Q: The target is a TetR family transcriptional regulator from Actinomycetes: MTSDVASRLRRAPRQERSRAMVDRILDAGEQMLIAHGFDGASTNRIAAAAGISPGSLYQYFPNKDAIAAAVIDRFSDQLSARVAARVSERLDQPAPDYVRESIAALIEALDVHPEFLRAVMEQTPRLGTGSKLVAFEQRIGELTVAYLTINKRQVRTDVTVDVAAWMLVRMVEHLCVRYILDQPSIEREKFIDEVTLMALNYLRPWPTPPEDCFGSPR

The starting nanobody, numbered sequentially along its chain, is: QVQLQESGGGLVQAGGSLRLSCAASGRTFSAALMGWFRQAPGKEREFVTAIFLSFDATNYADSVKGRFTISRDNAKNTAYLQMNSLKPEDTAVYYCAGIFSDPNNPGRLFDYWGQGTQVTVSS

Structure prediction before any mutation:
């Protein structure tokens, strides 16, 4: 169970059966958000889908806002874990390879449940401060800062690593989410190449490449 | 402020082993990554290895894969570098580095560096 999900609970699970019940409730919440949207996803419907009484559900979550927030936090953590599994042990590879693999990993992760992604991004109101994918942005931001720090030779010197990471994570996230949801007439490999090109060009000075920027031409 | 202190360096014969430690002290932000860089005489500092604490993932430079192992002890706020099968080309000053997040603003990240510890591998 992730730290963000735990912060949404009335109380932390004490046993493995309780953690399994939390997962069942979140699965039911996800199904109700997809099928009925946020307004139609009542605690009664979620309890019925989870196979428990509304009273039992209330012992775990105070309202549907808390359930929806926990479902979104779990999704955000899953996205970060899937991307990290592809790239977190490749921090010394050249920027073109690292950036492309990161974008490909995110696209693959977002495409697992596109109907749920739409429910989260377009059909559920903001239930707290900040981005809906805040856990993903924080975790991938840490990874990006680590990459840029290790490979600082390949990065232009007139931007700080924390600024570059903040900009790249949000640019890539937004474009990838819109690609999956809007289904533009752009082949997937071409889309990945174009976003990769944008990220690489951002990292080097314009209009003249620095002598130590990027190991490969575009 | 976070302070990083390396220990465990020294002189060792080729083929031998050393274990380096990096202890973080002071007011500690959450560590996102801890790792090691090295600088040989007349050369640029290079990446050796890192452990990414949020994902429990490790990274190694090609030149040290299979010989070096990074690990951590979160209770002691310490990272360790086990160096086996040492070669003369491993001779360098080894620097601990860490990337830490501000607990009040996790989007703010800070890097801290140790003073360095000398490792000398004789042939």
């Amino acid at each position: 169970m992730t730290s963000d999900v735990a912060s949404r609970l009335r109380r932390a699970p004490r046993q493995e059966r309780s953690r399994a019940m939390v997962d069942r409730i979140l699965d039911a919440g996800e199904q109700m958000l997809i099928a009925h949207g946020f307004d139609g996803a009542s605690t009664n419907r979620i309890a019925a889908a989870a196979g428990i009484s509304p009273g039992s559900l209330y012992q775990y979550f105070p309202n549907k806002d808390a359930i929806a927030a926990a479902v979104i936090d779990r999704f955000s953590d899953q996205l970060s874990a899937r991307v990290a599994a592809r790239v977190s042990e490749r921090l010394d590879q050249p920027a073109p390879d690292y950036v492309r693999e990161s974008i490909a990993a995110l696209i693959e992760a977002l495409d697992v449940h596109p109907e749920f992604l739409r429910a989260v991004m377009e059909q559920t109101p903001r239930l707290g401060t900040g981005s809906k994918l805040v856990a993903f942005e924080q975790r991938i931001g840490e990874l990006t800062v680590a990459y840029l720090t290790i490979n600082k030779r390949q990065v232009r010197t007139d931007v700080t690593v924390d600024v570059a990471a903040w900009m790249l994570v949000r640019m890539v996230e937004h474009l990838c989410v819109r690609y999956i949801l809007d289904q533009p007439s752009i082949e997937r490999e071409k889309f990945i190449d174009e976003v990769t090109l944008m990220a690489l060009n951002y990292l080097r000075p314009w209009p003249t490449p620095p002598e130590d920027c990027f190991g490969s031409p575009r | 402020q976070v302070q990083l202190q390396e220990s465990g360096g020294g002189l060792v014969q080729a083929g031998g082993s050393l274990r380096l430690s990096c202890a973080a002290s002071g007011r500690t932000f959450s560590a996102a990554l801890m790792g090691w860089f090295r600088q040989a005489p007349g050369k640029e500092r290079e990446f050796v290895t890192a452990i990414f604490l949020s994902f429990d993932a490790t990274n190694y430079a090609d030149s040290v894969k299979g010989r070096f192992t990074i690990s951590r002890d979160n209770a002691k706020n310490t990272a360790y570098l086990q160096m086996n099968s040492l070669k003369p080309e491993d001779t360098a000053v080894y620097y601990c580095a860490g990337i830490f997040s501000d607990p009040n603003n996790p989007g703010r990240l800070f890097d801290y560096w140790g003073q360095g510890t000398q490792v000398t591998v004789s042939s």

A: All structures here are computed, and every verdict on binding comes from those models rather than from measurement.

Q: Round 1 is F55V in the binder's CDR2, where phenylalanine rests against the target's S80, A84 and R139. What happens?

A: The mutation is predicted to be severely damaging, so the parent, the best design so far, stays. No reliable binding pose emerges. Valine is probably too short to cover the surface that the ring spans.

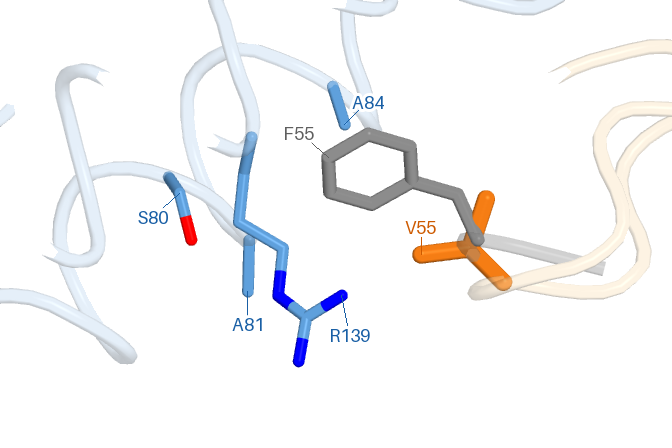
F55V is overlaid on the parent's pose near target S80, A84 and R139, with the old side chain gray, the new one orange and target residues blue. The close-ups each come from a single predicted structure, whose polar contacts are dashed; the description keeps to bonds found in a majority of the models.

Q: In round 2, L109T replaces a CDR3 leucine lying against target E142 and V145. How does it fare?

A: It is predicted to be tolerated, with no real change, and is not kept. Threonine only grazes those residues, and binder F55 loses target S80. A new hydrogen bond from binder S101 to target E142 may compensate.

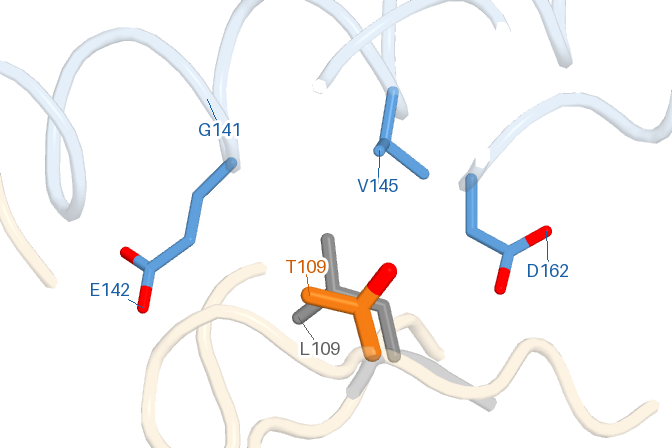
L109T is shown beside target E142, V145 and D162.

Q: What about L33M in round 3? This CDR1 leucine hardly reaches target A146.

A: That one is predicted to be advantageous and becomes the parent. Methionine settles against A146, plausibly because its longer, flexible chain closes a small gap. Binder E44 also gains contact with target R153.

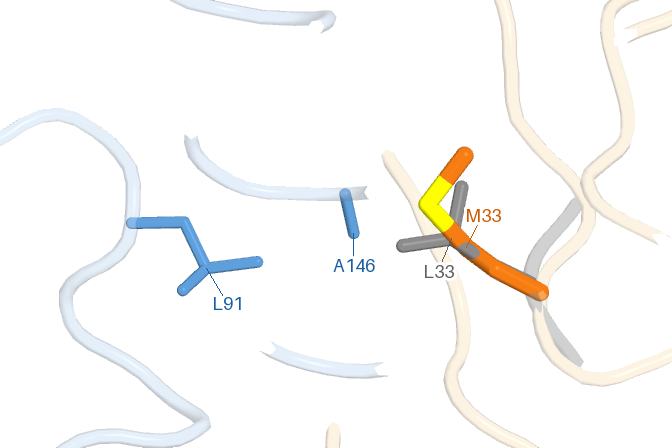
L33M appears with target L91 and A146.

Q: Round 4 tries N59H in CDR2. The asparagine hydrogen-bonds to the target's backbone at S88, R90 and L91, and leans on E89 and L91. What does histidine do?

A: Histidine is predicted to be damaging, and the parent stands. It preserves the packing but hydrogen-bonds only to S88. Asparagine's compact amide, both donor and acceptor, seems to match this target loop better than a ring does.

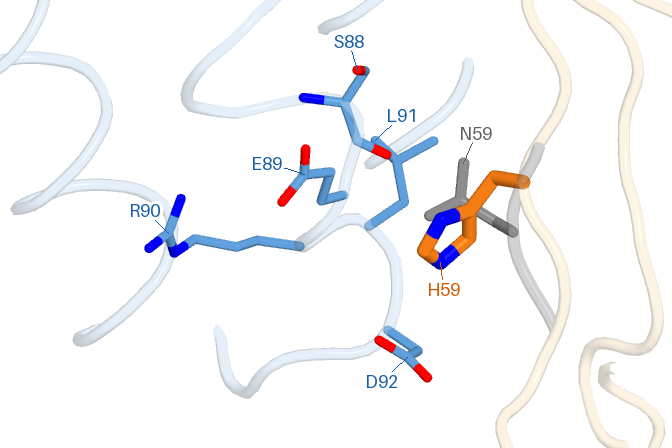
N59H is drawn against the target loop from S88 to D92.

Q: And N59E, replacing the same loop-binding asparagine, in round 5?

A: It is predicted to be heavily damaging and is dropped. The model finds no dependable pose. Glutamate is longer, charged and lacks the amide's donor group, so it probably cannot reproduce those backbone bonds.

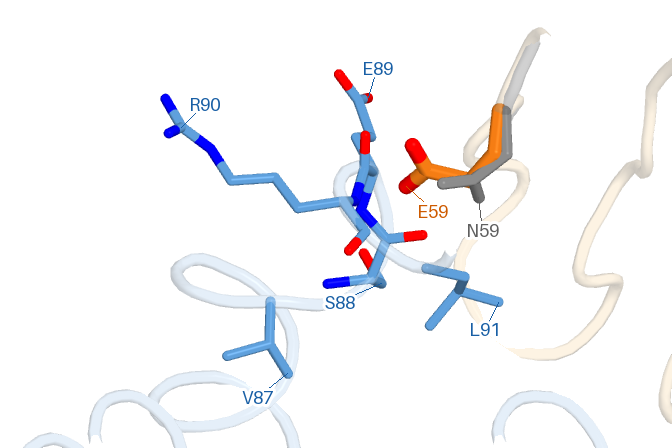
N59E is superimposed on the parent's pose beside target V87 to L91.

Q: Round 6 combines F52H, A57N, T58H and I99L. In the parent, F52 contacts target L91, L143 and A146. Binder A57 brushes target S88 and E89, T58 skims E89, and I99 in CDR3 sits on target V145 and A146. What is the result?

A: Together they are predicted to be very damaging, and none is retained. The binder has no trustworthy placement. A polar histidine among nonpolar target residues could be costly, but no single mutation can be blamed.

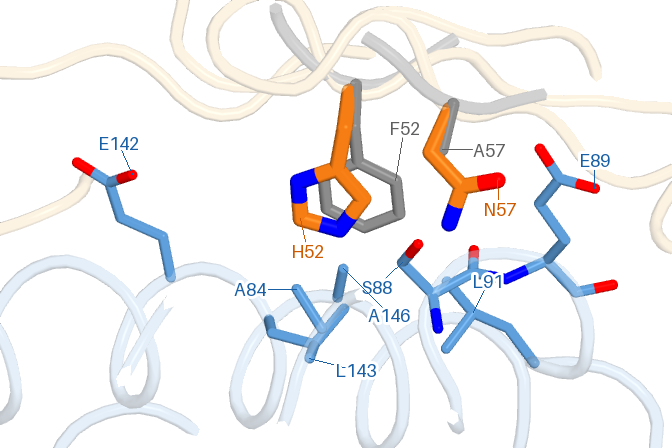
F52H and A57N are laid over the parent's pose near target S88, E89, L91 and L143.

Q: Round 7 changes that phenylalanine alone, with F52L, next to target L91, L143 and A146. How does that go?

A: Leucine is predicted to be strongly advantageous, giving a new parent. It keeps L91, gives up L143 and A146, and picks up target S88. A smaller side chain that remains nonpolar may fit more easily beside the loop, though the contacts alone don't explain so large a gain.

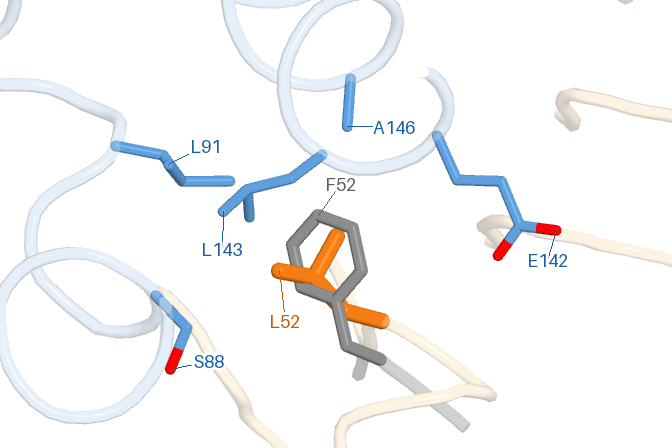
F52L is shown among target S88, L91, L143 and A146.

Q: Round 8 brings F55L, T58I, N59K and F110L. Binder F55 now lies on target A84, R139 and L143, and N59 holds the loop backbone. Binder T58 and F110 just graze target E89 and D162, respectively. What follows?

A: The set is predicted to be severely damaging, so the parent is unchanged. Binder L55 loses A84, and K59 trades the backbone bonds for contact with target D92. I58 has no lasting contact, and L110 remains peripheral. Elsewhere, binder R108 gains a hydrogen bond to target T160, while binder F47, L52 and S54 lose contacts. The earlier single mutations make positions 55 and 59 the likeliest causes.

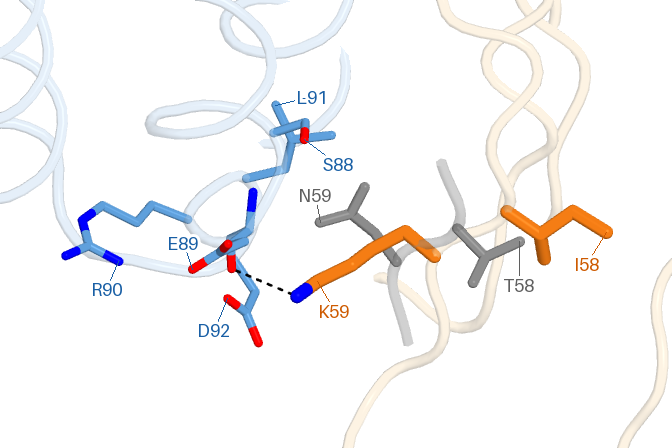
N59K and T58I appear along target S88 to D92.

Q: What of S54K, N59T, I99T and L109P in round 9? Binder S54 hydrogen-bonds to target R139 and E142, N59 binds the loop, and I99 and L109 between them cover target E142, V145 and A146.

A: This combination is predicted to be highly damaging and is discarded. With no credible pose, the cause is uncertain. Losing the amide at 59, thinning the nonpolar contact and constraining CDR3 with proline could each contribute.

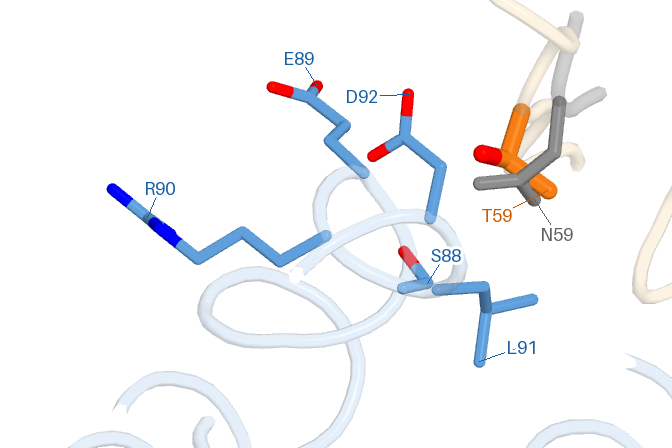
N59T is pictured with target S88 to D92.

Q: Round 10 has A32R, A57R, R108N and F110K. Binder A32 touches target E142, and A57 touches target S88. Binder R108 forms a salt bridge with target D162, which F110 grazes. What is the verdict?

A: They are predicted to be tolerated, without net gain, and the parent remains. Binder R32 forms a salt bridge with E142, while R57 forms one with target E89 and hydrogen-bonds to S88. Binder K110 takes over the D162 bridge that N108 gives up, and L52 loses S88. The new charge pairs may only just repay the cost of shedding water.

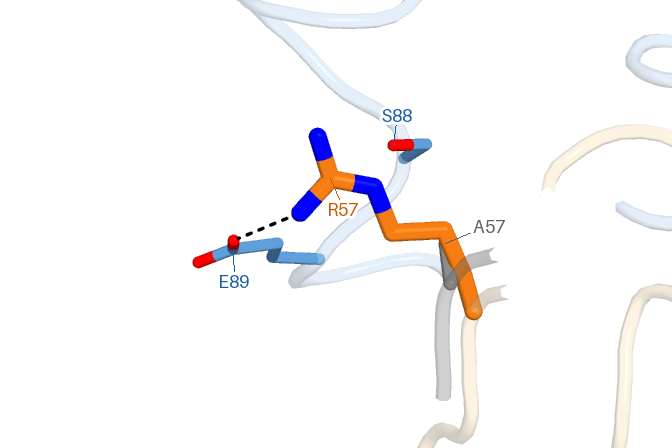
A57R is shown with target S88 and E89.

Q: Round 11 makes A32T, S54R, G107D and L109Y. Binder A32 touches target E142, S54 bonds to target R139 and E142, G107 has no stable partner, and L109 rests on target E142 and V145. How do these fare?

A: The group is predicted to be advantageous, and all four enter the parent. T32 still touches E142. R54 makes a salt bridge with E142, despite lying against the similarly charged R139. D107 meets target W166 and pairs with target R170. Y109 keeps leucine's contacts and adds target D162, including a backbone hydrogen bond. These gains presumably outweigh a lost bridge between binder D111 and target K152, but the credit cannot be divided.

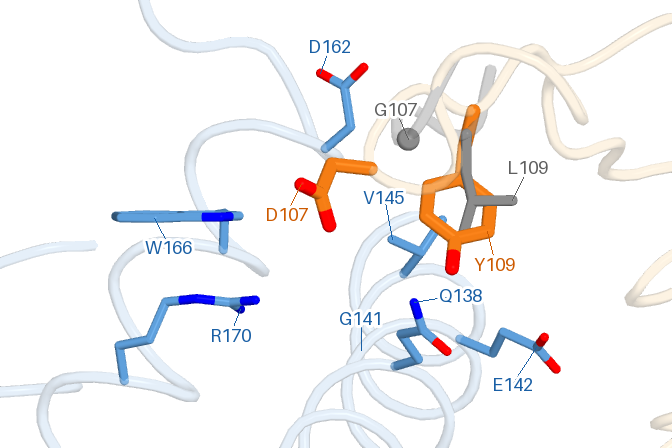
L109Y and G107D are drawn with target E142, V145, D162, W166 and R170.

Q: In round 12, Y109W replaces that tyrosine on target E142, V145 and D162. What changes?

A: Very little: tryptophan is predicted to be tolerated, and tyrosine stays. The larger ring adds target G141, and binder P106 reaches target Q138, but the hydrogen bond to D162 disappears. These effects may cancel.

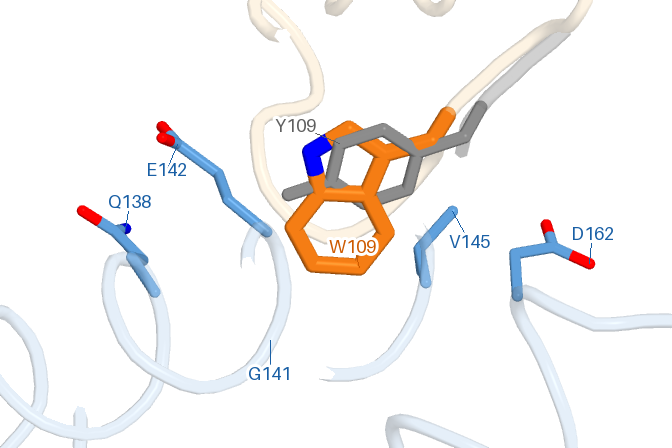
Y109W appears beside target G141, E142, V145 and D162.

Q: Round 13 tests R54L, A57E, D107E and Y109Q. Binder R54 and D107 pair with target E142 and R170, respectively. Binder A57 touches target S88, and Y109 covers target E142, V145 and D162. What happens?

A: The mutations are predicted to be severely damaging and are not adopted. The binder takes a different pose, with L54 near target A95, N151 and Q154, and E57 paired with target R204. Binder E107 and Q109 make little or no contact. Removing several interactions at once probably undermines the earlier arrangement.

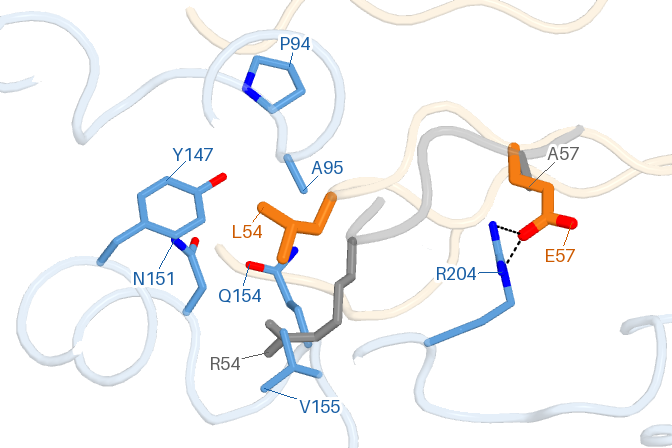
R54L and A57E are shown near target A95, N151, Q154 and R204, with the parent overlaid on the variant's pose.

Q: Round 14 is F29L, A31L, M34Q and D107Y. The three CDR1 residues have no persistent target contact, while binder D107 meets target W166 and R170. How does it turn out?

A: The set is predicted to be tolerated, roughly level with the parent, which stays. Y107 loses the salt bridge but lies against target Q138 and W166, so ring packing may substitute for charge pairing. The CDR1 replacements remain off the interface, and small contacts come and go elsewhere.

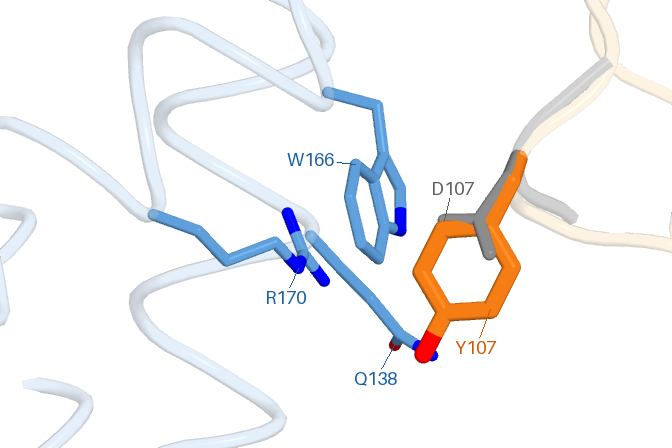
D107Y is displayed with target Q138, W166 and R170.

Q: Which design is best overall?

A: The one from round 11, which is predicted to bind far better than the start. It carries A32T, L33M, F52L, S54R, G107D and L109Y: QVQLQESGGGLVQAGGSLRLSCAASGRTFSATMMGWFRQAPGKEREFVTAILLRFDATNYADSVKGRFTISRDNAKNTAYLQMNSLKPEDTAVYYCAGIFSDPNNPDRYFDYWGQGTQVTVSS

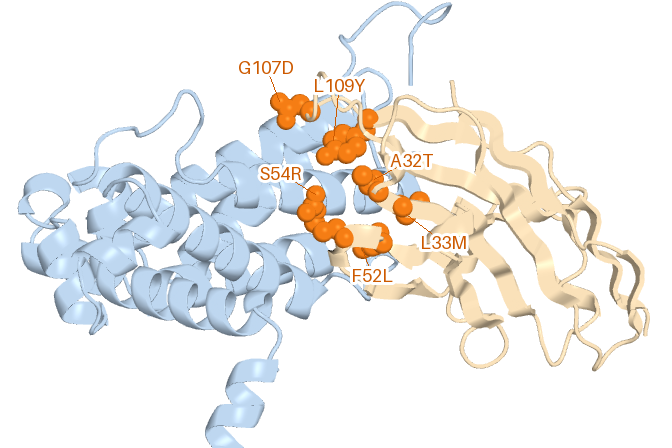
The final complex has the target pale blue and the binder pale orange, with side chains that differ from the start as orange spheres.

Q: What does this target want from a binder?

A: The predictions favor asparagine at binder position 59, bonding to the backbone of the target's S88 to L91 stretch, and phenylalanine at 55, against target A84, R139 and L143. They prefer leucine at 52 beside that loop and methionine at 33 on target A146, both supported by single mutations. Binder I99 extends this nonpolar contact, though it is never changed alone.

Binder T32, R54, D107 and Y109 are favored as a group, facing target E142, D162 and R170. Position 109 accepts varied side chains, and extra salt bridges bring no automatic gain. The models argue against shrinking 55 to valine or replacing the amide at 59.